Interviewer: What is the target, and where does the binder sit on it?

Designer: It is a chemotaxis phosphatase CheX-like domain-containing protein from Negativicutes, possibly just one domain of it. The site is mostly helical, with a strand and loops alongside. It combines methionine-rich nonpolar surface with a glutamate and several asparagines. All structures and binding changes here are computed, not measured.

Interviewer: The target sequence is: MDASFVNPFIAAISSVLPQLGFKTVERTKVFPKDQYIEALGVTINVGLANQVTGNVVFNMTVEAARGLSSTIMMGAAVNQLDSMAQSALCEMANMVAANAANALNNEGMAIQLAPPALSQSTSQFKVCNGSCIVFEMLADNQPFQIGIGVN

The starting design, an 85-residue minibinder, is: MEKLKEEIKELIKELEEGNPAFKGSPLMDYDRELLKKMEKIKNLKDLLIFLRILAISVINHAPDGSKVKKEAEEFLKEVKKLLAQ

Co-folded model of the target and the binder:
Amino acid sequence: MDASFVNPFIAAISSVLPQLGFKTVERTKVFPKDQYIEALGVTINVGLANQVTGNVVFNMTVEAARGLSSTIMMGAAVNQLDSMAQSALCEMANMVAANAANALNNEGMAIQLAPPALSQSTSQFKVCNGSCIVFEMLADNQPFQIGIGVN
Amino acid sequence: MEKLKEEIKELIKELEEGNPAFKGSPLMDYDRELLKKMEKIKNLKDLLIFLRILAISVINHAPDGSKVKKEAEEFLKEVKKLLAQ
């Protein structure tokens, strides 16, 4: 998968998360995977359509989801991943994907996004029909993965 | 509380109308679902937290220099001021 396709999503994470209240955002690891990632407890999927098909998947533990959503909600306590906390996480995913899609459109690649879909599962998640790339991220010491795959 | 809810609804409507690519898009369908959740929020602090997230989303999607972006930025300032009280 071409870096020109992937880099807009990583740049979008670095642009969007500070707006949501994160003070530090860093990439800690990058690795290829087959078509599946191991769901860690919470996944948020944004489907890709138009000139490419595929998925962008945010993958995290329930504990990290609580921490990430708490920051987005200005430090509100998140004891369980309720509807408001889930909405906060989905809006983060929506903003990141929209920023990346806009950057790709400006480069001449027309991408359409599906609405974010959050699932609470530890089963495998199919990212695409071929290989995907996984970035491990750390936002204010809360870890999450972003899996990117195109068909 | 009702005034703030109406202001964010108007901002989202202006965003959709000002950008034909967003009209009828799945992205705007998700924003409309969030507006429905907002109508059920009764606690003012919870509403302000939610409105902050929505305002940031409008700013993020709005074209640079657009009227809707400027209005959303002013709305965000108002929400932040109320949260600081």
């Amino acid at each position: 998968m071409d870096a020109s396709f992937v880099n807009p999503f990583i740049a979008a994470i670095s642009s969007v998360l500070p707006q949501l209240g994160f003070k530090t955002v860093e990439r800690t690891k990058v690795f290829p995977k087959d078509q599946y990632i191991e769901a860690l407890g919470v996944t948020i999927n944004v489907g890709l359509a138009n000139q490419v098909t595929g998925n962008v998947v945010f993958n995290m533990t329930v504990e990290a989801a609580r921490g990430l959503s708490s920051t987005i909600m200005m430090g509100a306590a998140v004891n369980q991943l309720d509807s408001m906390a889930q909405s906060a996480l989905c809006e983060m995913a929506n903003m990141v994907a929209a920023n990346a899609a806009n950057a790709l459109n400006n480069e001449g690649m027309a991408i359409q996004l599906a609405p974010p879909a959050l699932s609470q599962s530890t089963s495998q998640f199919k990212v695409c029909n071929g290989s995907c790339i996984v970035f491990e991220m750390l936002a204010d010491n809360q870890p999450f993965q972003i899996g990117i795959g195109v068909n | 509380m009702e005034k703030l809810k109406e202001e964010i609804k108007e901002l989202i409507k202006e965003l959709e109308e000002g950008n034909p690519a967003f009209k009828g898009s799945p992205l705007m369908d998700y924003d409309r679902e969030l507006l429905k959740k907002m109508e059920k929020i009764k606690n003012l602090k919870d509403l302000l937290i939610f409105l902050r997230i929505l305002a940031i989303s409008v700013i993020n999607h709005a074209p640079d220099g657009s009227k809707v972006k400027k209005e959303a930025e002013e709305f965000l300032k108002e929400v932040k001021k109320l949260l600081a009280q």

How do they meet?

Designer: Mainly through the binder's second and third helices. On the third, Ile49, Phe50, Ile53 and Ile56 cover nonpolar target residues, including Ile72, Met73, Met84 and Met95, while Arg52, Ser57 and Asn60 make hydrogen bonds. Each round mutates the parent, meaning the best design so far, and is judged against it.

Interviewer: What does Leu44→Pro do in the binder's third helix?

Designer: Predicted affinity increases, and this becomes the parent. Neither residue keeps a steady contact with the target, but elsewhere binder Leu34 now rests against target Glu91, and binder Asp46 against target Met84. Proline restricts the backbone and is often accepted near the start of a helix, so it may help position this one, though that is only an inference.

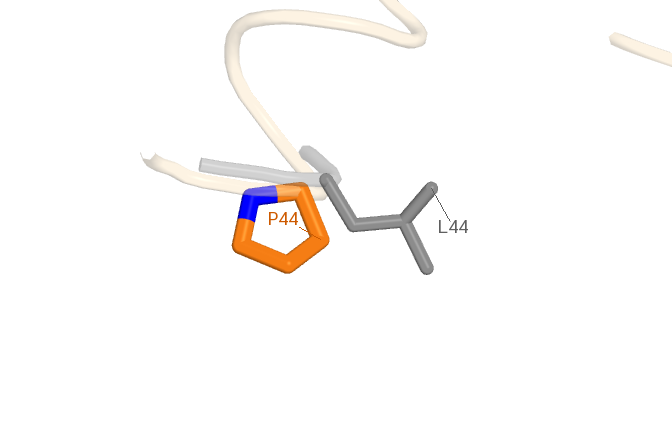
Leu44→Pro is shown with the old side chain gray and the new one orange, with no target residue (blue in the close-ups) near enough to draw. Only one of the repeated predictions is pictured each time, with dashes for its possible hydrogen bonds; the text follows the consensus of the predictions, so the two can differ.

Interviewer: And Pro63→Leu, in the loop after that helix?

Designer: It is predicted to bind more tightly, so it is carried forward. The proline has no lasting contact, whereas leucine grazes target Asn102. Binder Asn19 gains a hydrogen bond to that asparagine, and binder Phe22 settles against it and target Ala98, although some third-helix contacts drop away. Leucine's own contact is so light that a change in the loop's shape may matter more.

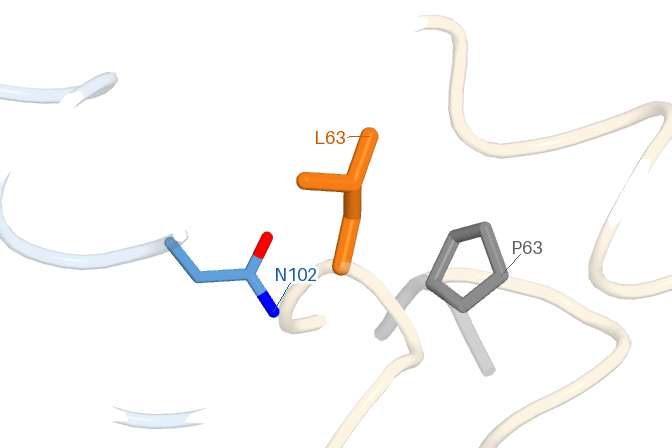
Pro63→Leu is shown with target Asn102.

Interviewer: How does Pro26→Tyr fare in the second helix?

Designer: It is a poorer predicted binder, and proline stays. Proline lies against target Pro115, and tyrosine extends that contact to Leu113 and Ala114. However, binder Asn19 and Phe22 lose their hold around target Asn102. The large ring may shift how the binder sits, offsetting the extra surface it covers.

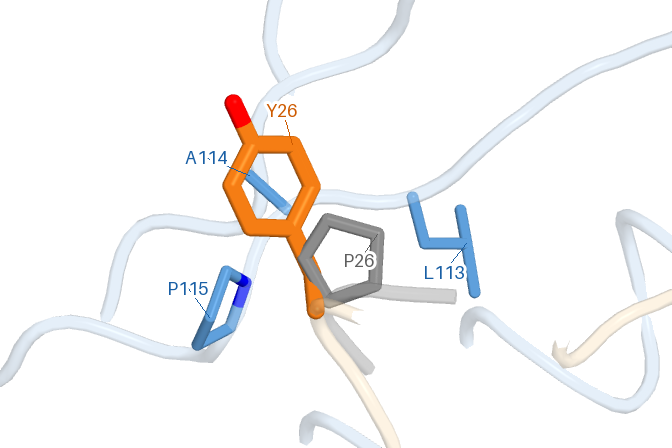
Pro26→Tyr is shown with target Leu113, Ala114 and Pro115.

Interviewer: Back in the loop, what about Leu63→Arg?

Designer: Predicted binding is reduced, so the parent keeps leucine. Arginine gives up the light touch on target Asn102 and finds no steady partner. The contacts of binder Asn19 and Phe22 disappear and the earlier third-helix contacts return, much as with proline here. Simply removing proline therefore seems insufficient to explain leucine's advantage.

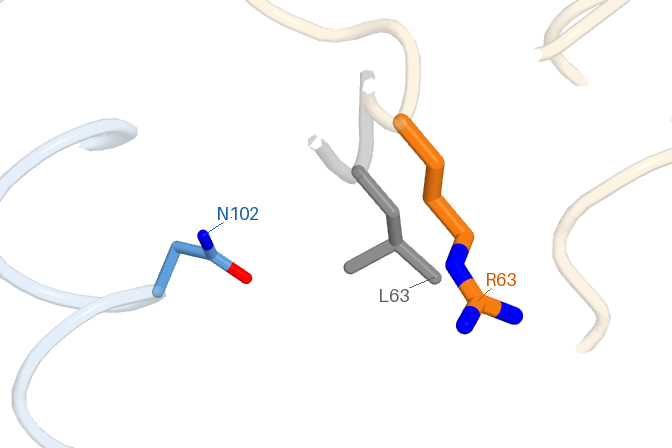
Leu63→Arg is shown with target Asn102.

Interviewer: What happens with Asp31→Phe in the second helix?

Designer: Predicted affinity increases greatly, giving a new parent. Aspartate puts a negative charge close to target Glu91, which is also negative. Phenylalanine is neutral and only brushes target Glu91 and Asn94. Binder Tyr30 gains a hydrogen bond to that glutamate, and binder Ile49 and Ile53 regain packing on target Met84 and Ala88, while the contacts of binder Asn19 and Phe22 are lost. Relief of charge repulsion is the likeliest reason, and the ring itself may not be essential.

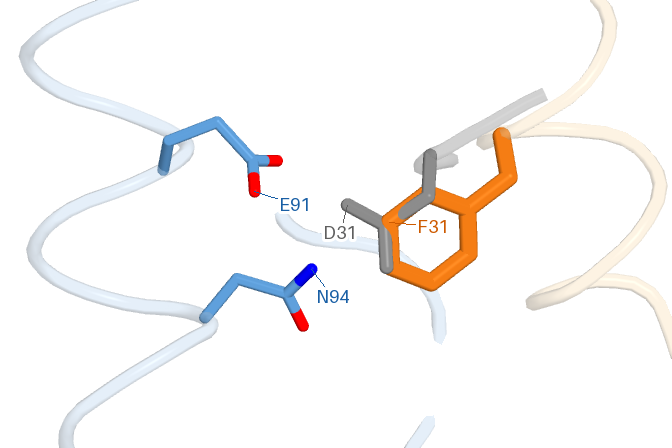
Asp31→Phe is shown with target Glu91 and Asn94.

Interviewer: Further along that helix, what does Lys37→Tyr do?

Designer: Predicted binding is essentially unchanged, and lysine is retained. Lysine makes a hydrogen bond to target Ser87. Tyrosine instead lies against target Ser83 and Met84 and bonds to the backbone of the latter. It looks like an even trade between two ways of engaging the same target helix.

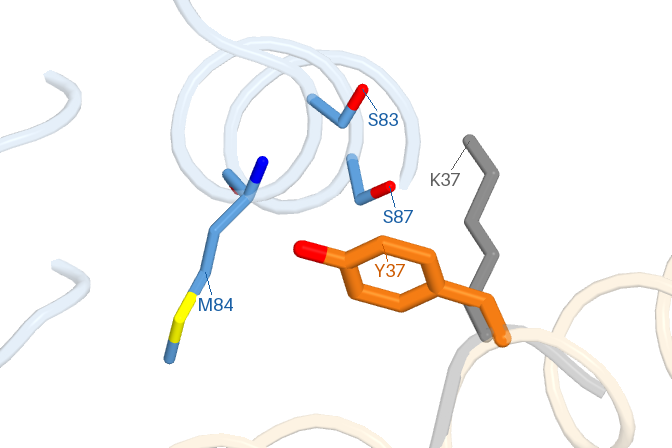
Lys37→Tyr is shown with target Ser83, Met84 and Ser87.

Interviewer: And Leu27→Arg, also in the second helix?

Designer: That design is predicted to bind more weakly and is set aside. Leucine lightly touches target Asn94, Leu113 and Pro115. Arginine packs against target Leu113 and makes hydrogen bonds to Asn94 and the Ala114 backbone. Meanwhile, binder Tyr30 loses its bond and packing with target Glu91, and binder His61 exchanges its bond to target Asn94 for a backbone bond to Asn102. Arginine may be displacing interactions worth more than those it brings.

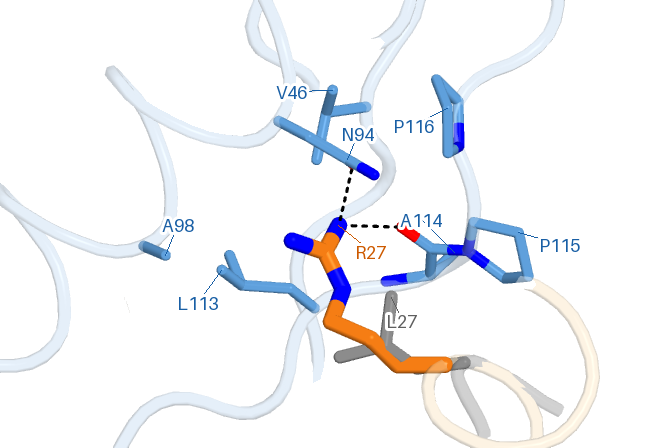
Leu27→Arg is shown with nearby target residues, including Asn94, Leu113, Ala114 and Pro115.

Interviewer: In the third helix, how does Ile56→Leu compare?

Designer: It is predicted to bind about as well, so the parent stands. Both side chains rest on target Gln19 and Met95, though only isoleucine also reaches Leu20. They are equal in size and differ in branching, which suggests that this nonpolar contact tolerates some variation in shape.

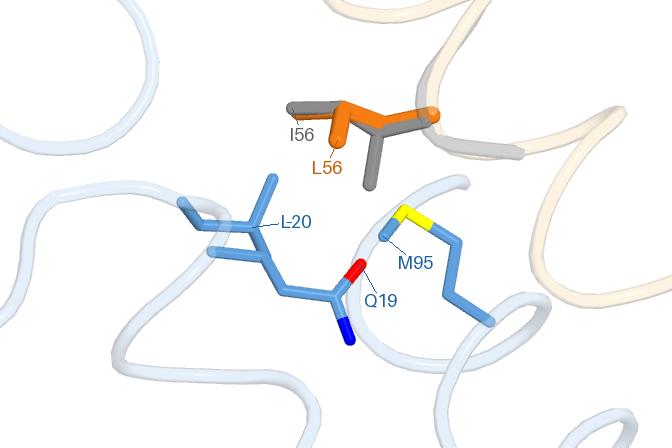
Ile56→Leu is shown with target Gln19, Leu20 and Met95.

Interviewer: One turn along, what about Asn60→Leu?

Designer: Predicted affinity decreases sharply, and asparagine stays. In the parent, it makes hydrogen bonds to target Gln19 and Asn99, lies against Met95 and bonds through its backbone to Asn102. Leucine offers only packing, on target Val16 and Met95. Binder Tyr30 and Leu34 also lose their packing on target Glu91, and binder His61 its bond to target Asn94. Leucine is similar in size but has no amide, so it probably leaves polar target groups without partners.

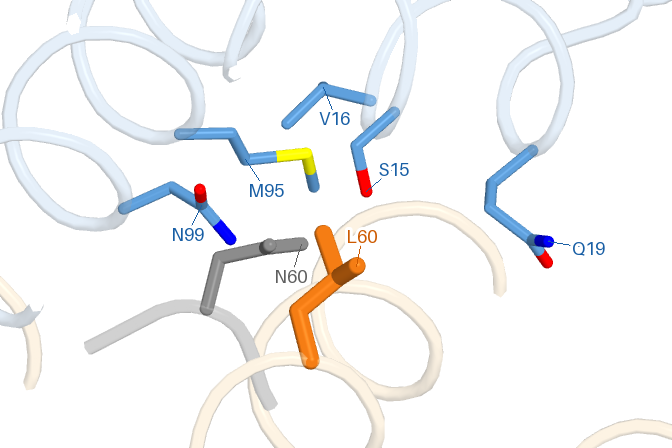
Asn60→Leu is shown with target Ser15, Val16, Gln19, Met95 and Asn99.

Interviewer: What does the neighbouring mutation His61→Tyr give?

Designer: A poorer predicted binder, which is not kept. Histidine bonds to target Asn94 and packs against it and Ala98. Tyrosine preserves all this, reaches target Leu113 and adds a backbone hydrogen bond to Asn102. The contacts do not explain the decline.

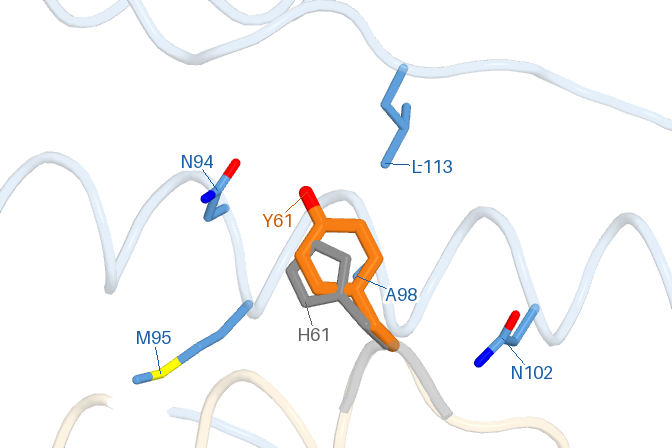
His61→Tyr is shown with target Asn94, Met95, Ala98, Asn102 and Leu113.

Interviewer: And Ile59→Thr, on the same helix?

Designer: Predicted affinity holds about level, and isoleucine remains. Either residue only skims target Gln19. Binder His61 loses its packing against target Asn94, with no evident cost. Position 59 seems peripheral enough to accept a smaller, more polar side chain.

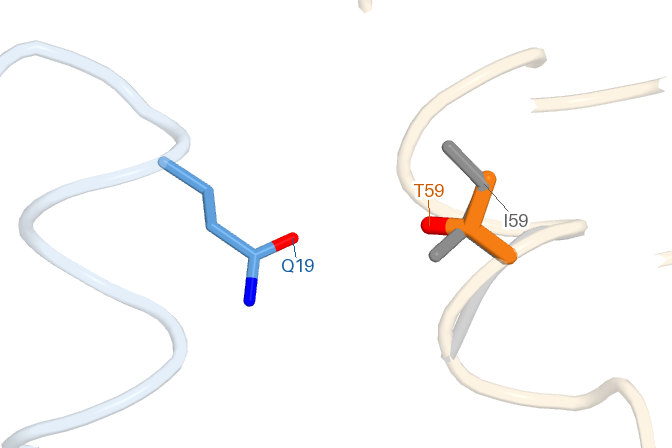
Ile59→Thr is shown with target Gln19.

Interviewer: Near the start of that helix, how does Asp46→Ile do?

Designer: There is no real change in predicted binding, so the mutation is not adopted. Aspartate rests against target Met84, while isoleucine hardly reaches it. Binder Ile49 and Ile53 also slip off target Met84 and Ala88. A more hydrophobic residue beside a methionine does not necessarily pack more closely.

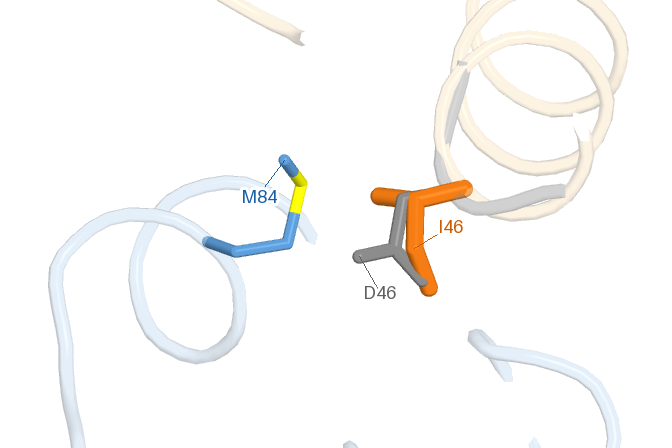
Asp46→Ile is shown with target Met84.

Interviewer: What about Arg32→Tyr in the second helix?

Designer: It is predicted to bind much like the parent, which keeps arginine. Neither side chain has a persistent contact with the target, which probably explains why exchanging a positive charge for an aromatic ring matters so little.

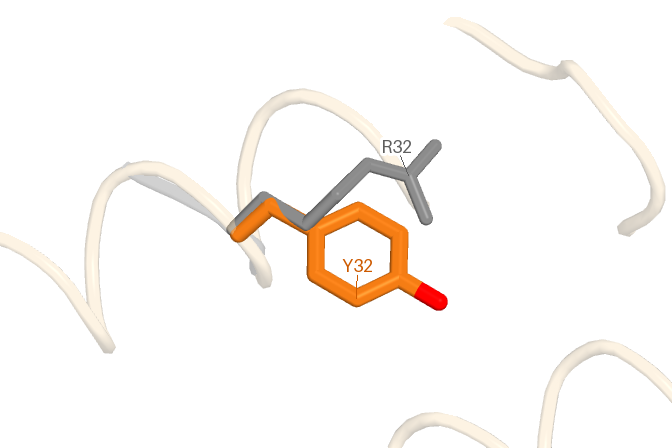
Arg32→Tyr is shown with no target residue close enough to draw.

Interviewer: And Leu34→Glu, two residues on?

Designer: Predicted binding is about the same, and leucine stays. Leucine lies against target Glu91. Glutamate brings a like charge near that residue, but it also makes a hydrogen bond to target Ser87, and binder Phe50 gains packing on that serine. These gains may offset the repulsion, so the cost of a nearby negative charge seems to depend on its setting.

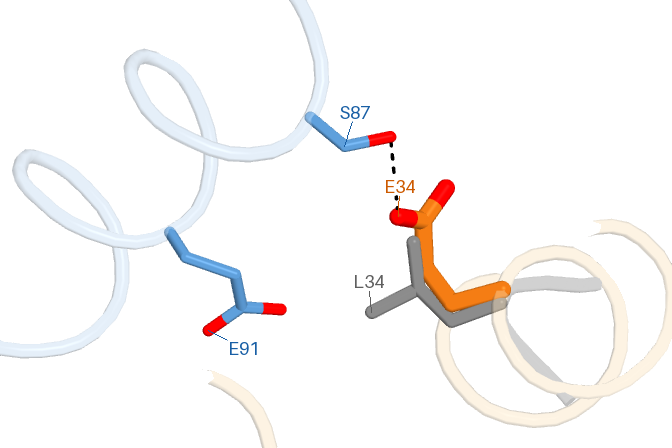
Leu34→Glu is shown with target Ser87 and Glu91.

Interviewer: What comes of Ser57→Ile in the third helix?

Designer: It is predicted to bind far worse, so serine is retained. Serine donates a hydrogen bond to target Glu91 and sits against Met95. Isoleucine touches both but cannot make that bond. Binder Arg52 also loses its bond to the backbone of target Gln19, and binder His61 its packing on target Asn94. Covering a carboxylate without giving it a partner is generally costly, and the added bulk may also disturb the helix's fit.

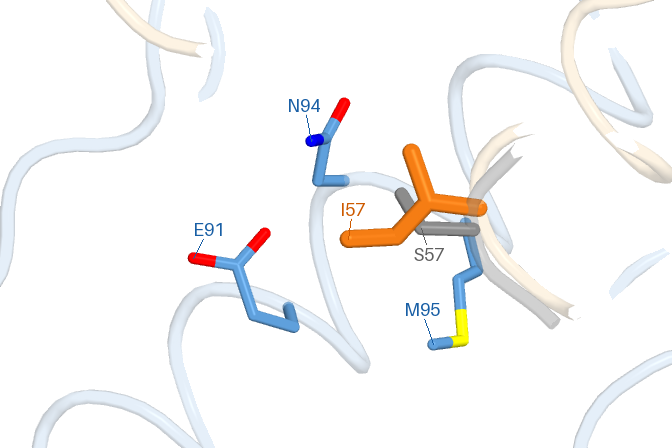
Ser57→Ile is shown with target Glu91, Asn94 and Met95.

Interviewer: Returning to binder position 46, what does Asp46→Ser do?

Designer: Predicted affinity is effectively unchanged, as is the parent. The smaller serine makes only glancing contact with target Met84, where aspartate packs, and binder Lys37 gains a hydrogen bond to target Ser83. The negative charge here appears dispensable.

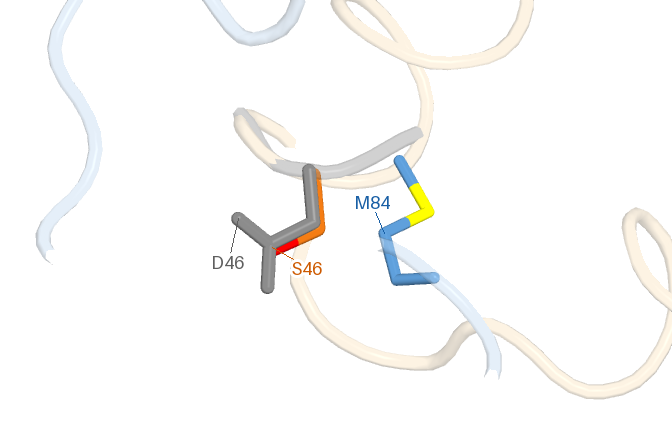
Asp46→Ser is shown with target Met84.

Interviewer: And Asp46→Phe?

Designer: It is neither a better nor a poorer predicted binder, so aspartate remains. Phenylalanine keeps the contact with target Met84 and extends to Ala76. Since charged, small polar, branched and aromatic residues all fare alike, this position probably contributes little.

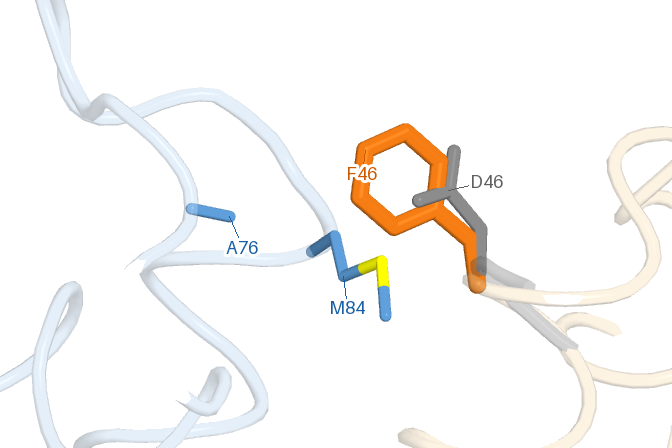
Asp46→Phe is shown with target Ala76 and Met84.

Interviewer: Which design comes out best overall?

Designer: The one carrying Leu44→Pro, Pro63→Leu and Asp31→Phe. It is predicted to bind far more tightly than the start, and its interface is modelled with confidence. Its sequence is: MEKLKEEIKELIKELEEGNPAFKGSPLMDYFRELLKKMEKIKNPKDLLIFLRILAISVINHALDGSKVKKEAEEFLKEVKKLLAQ

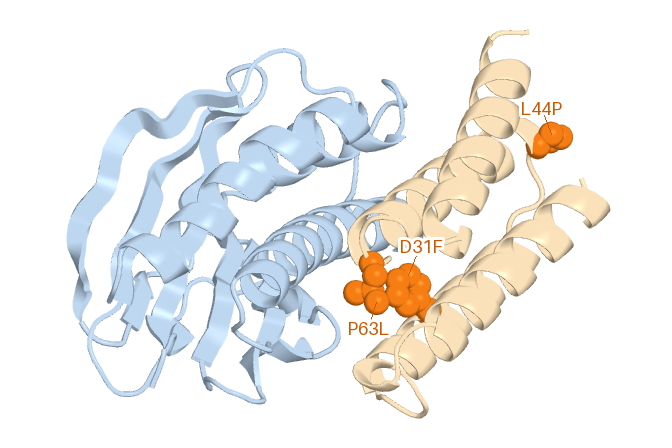
The whole final complex is shown with the target pale blue, the binder pale orange and the side chains changed by Asp31→Phe, Leu44→Pro and Pro63→Leu as orange spheres.

Interviewer: So what does this target want from a binder?

Designer: The predictions favor a third helix that combines nonpolar packing with well-placed polar groups. Binder Ile49, Phe50, Ile53 and Ile56 cover the methionine-rich surface, and Arg52 bonds to the target backbone, although of these only position 56 is varied here. The clearest preferences are a small hydrogen-bond donor at binder position 57, facing target Glu91, and an amide at 60, reaching target Gln19 and Asn99. The nonpolar replacement at each greatly reduces predicted binding. At binder position 61, histidine is preferred to tyrosine.

On the binder's second helix, the predictions favor neutral phenylalanine over aspartate at 31, with Tyr30 free to bond to target Glu91. They disfavor tyrosine at 26 and arginine at 27, despite the contacts those add. Proline at 44 and leucine at 63 help, probably indirectly, while 32, 34, 37, 46, 56 and 59 tolerate the substitutions tried. Above all, the predictions favor giving target Glu91 hydrogen-bond partners, avoiding an uncompensated negative charge beside it, and keeping the neighbouring polar contacts intact.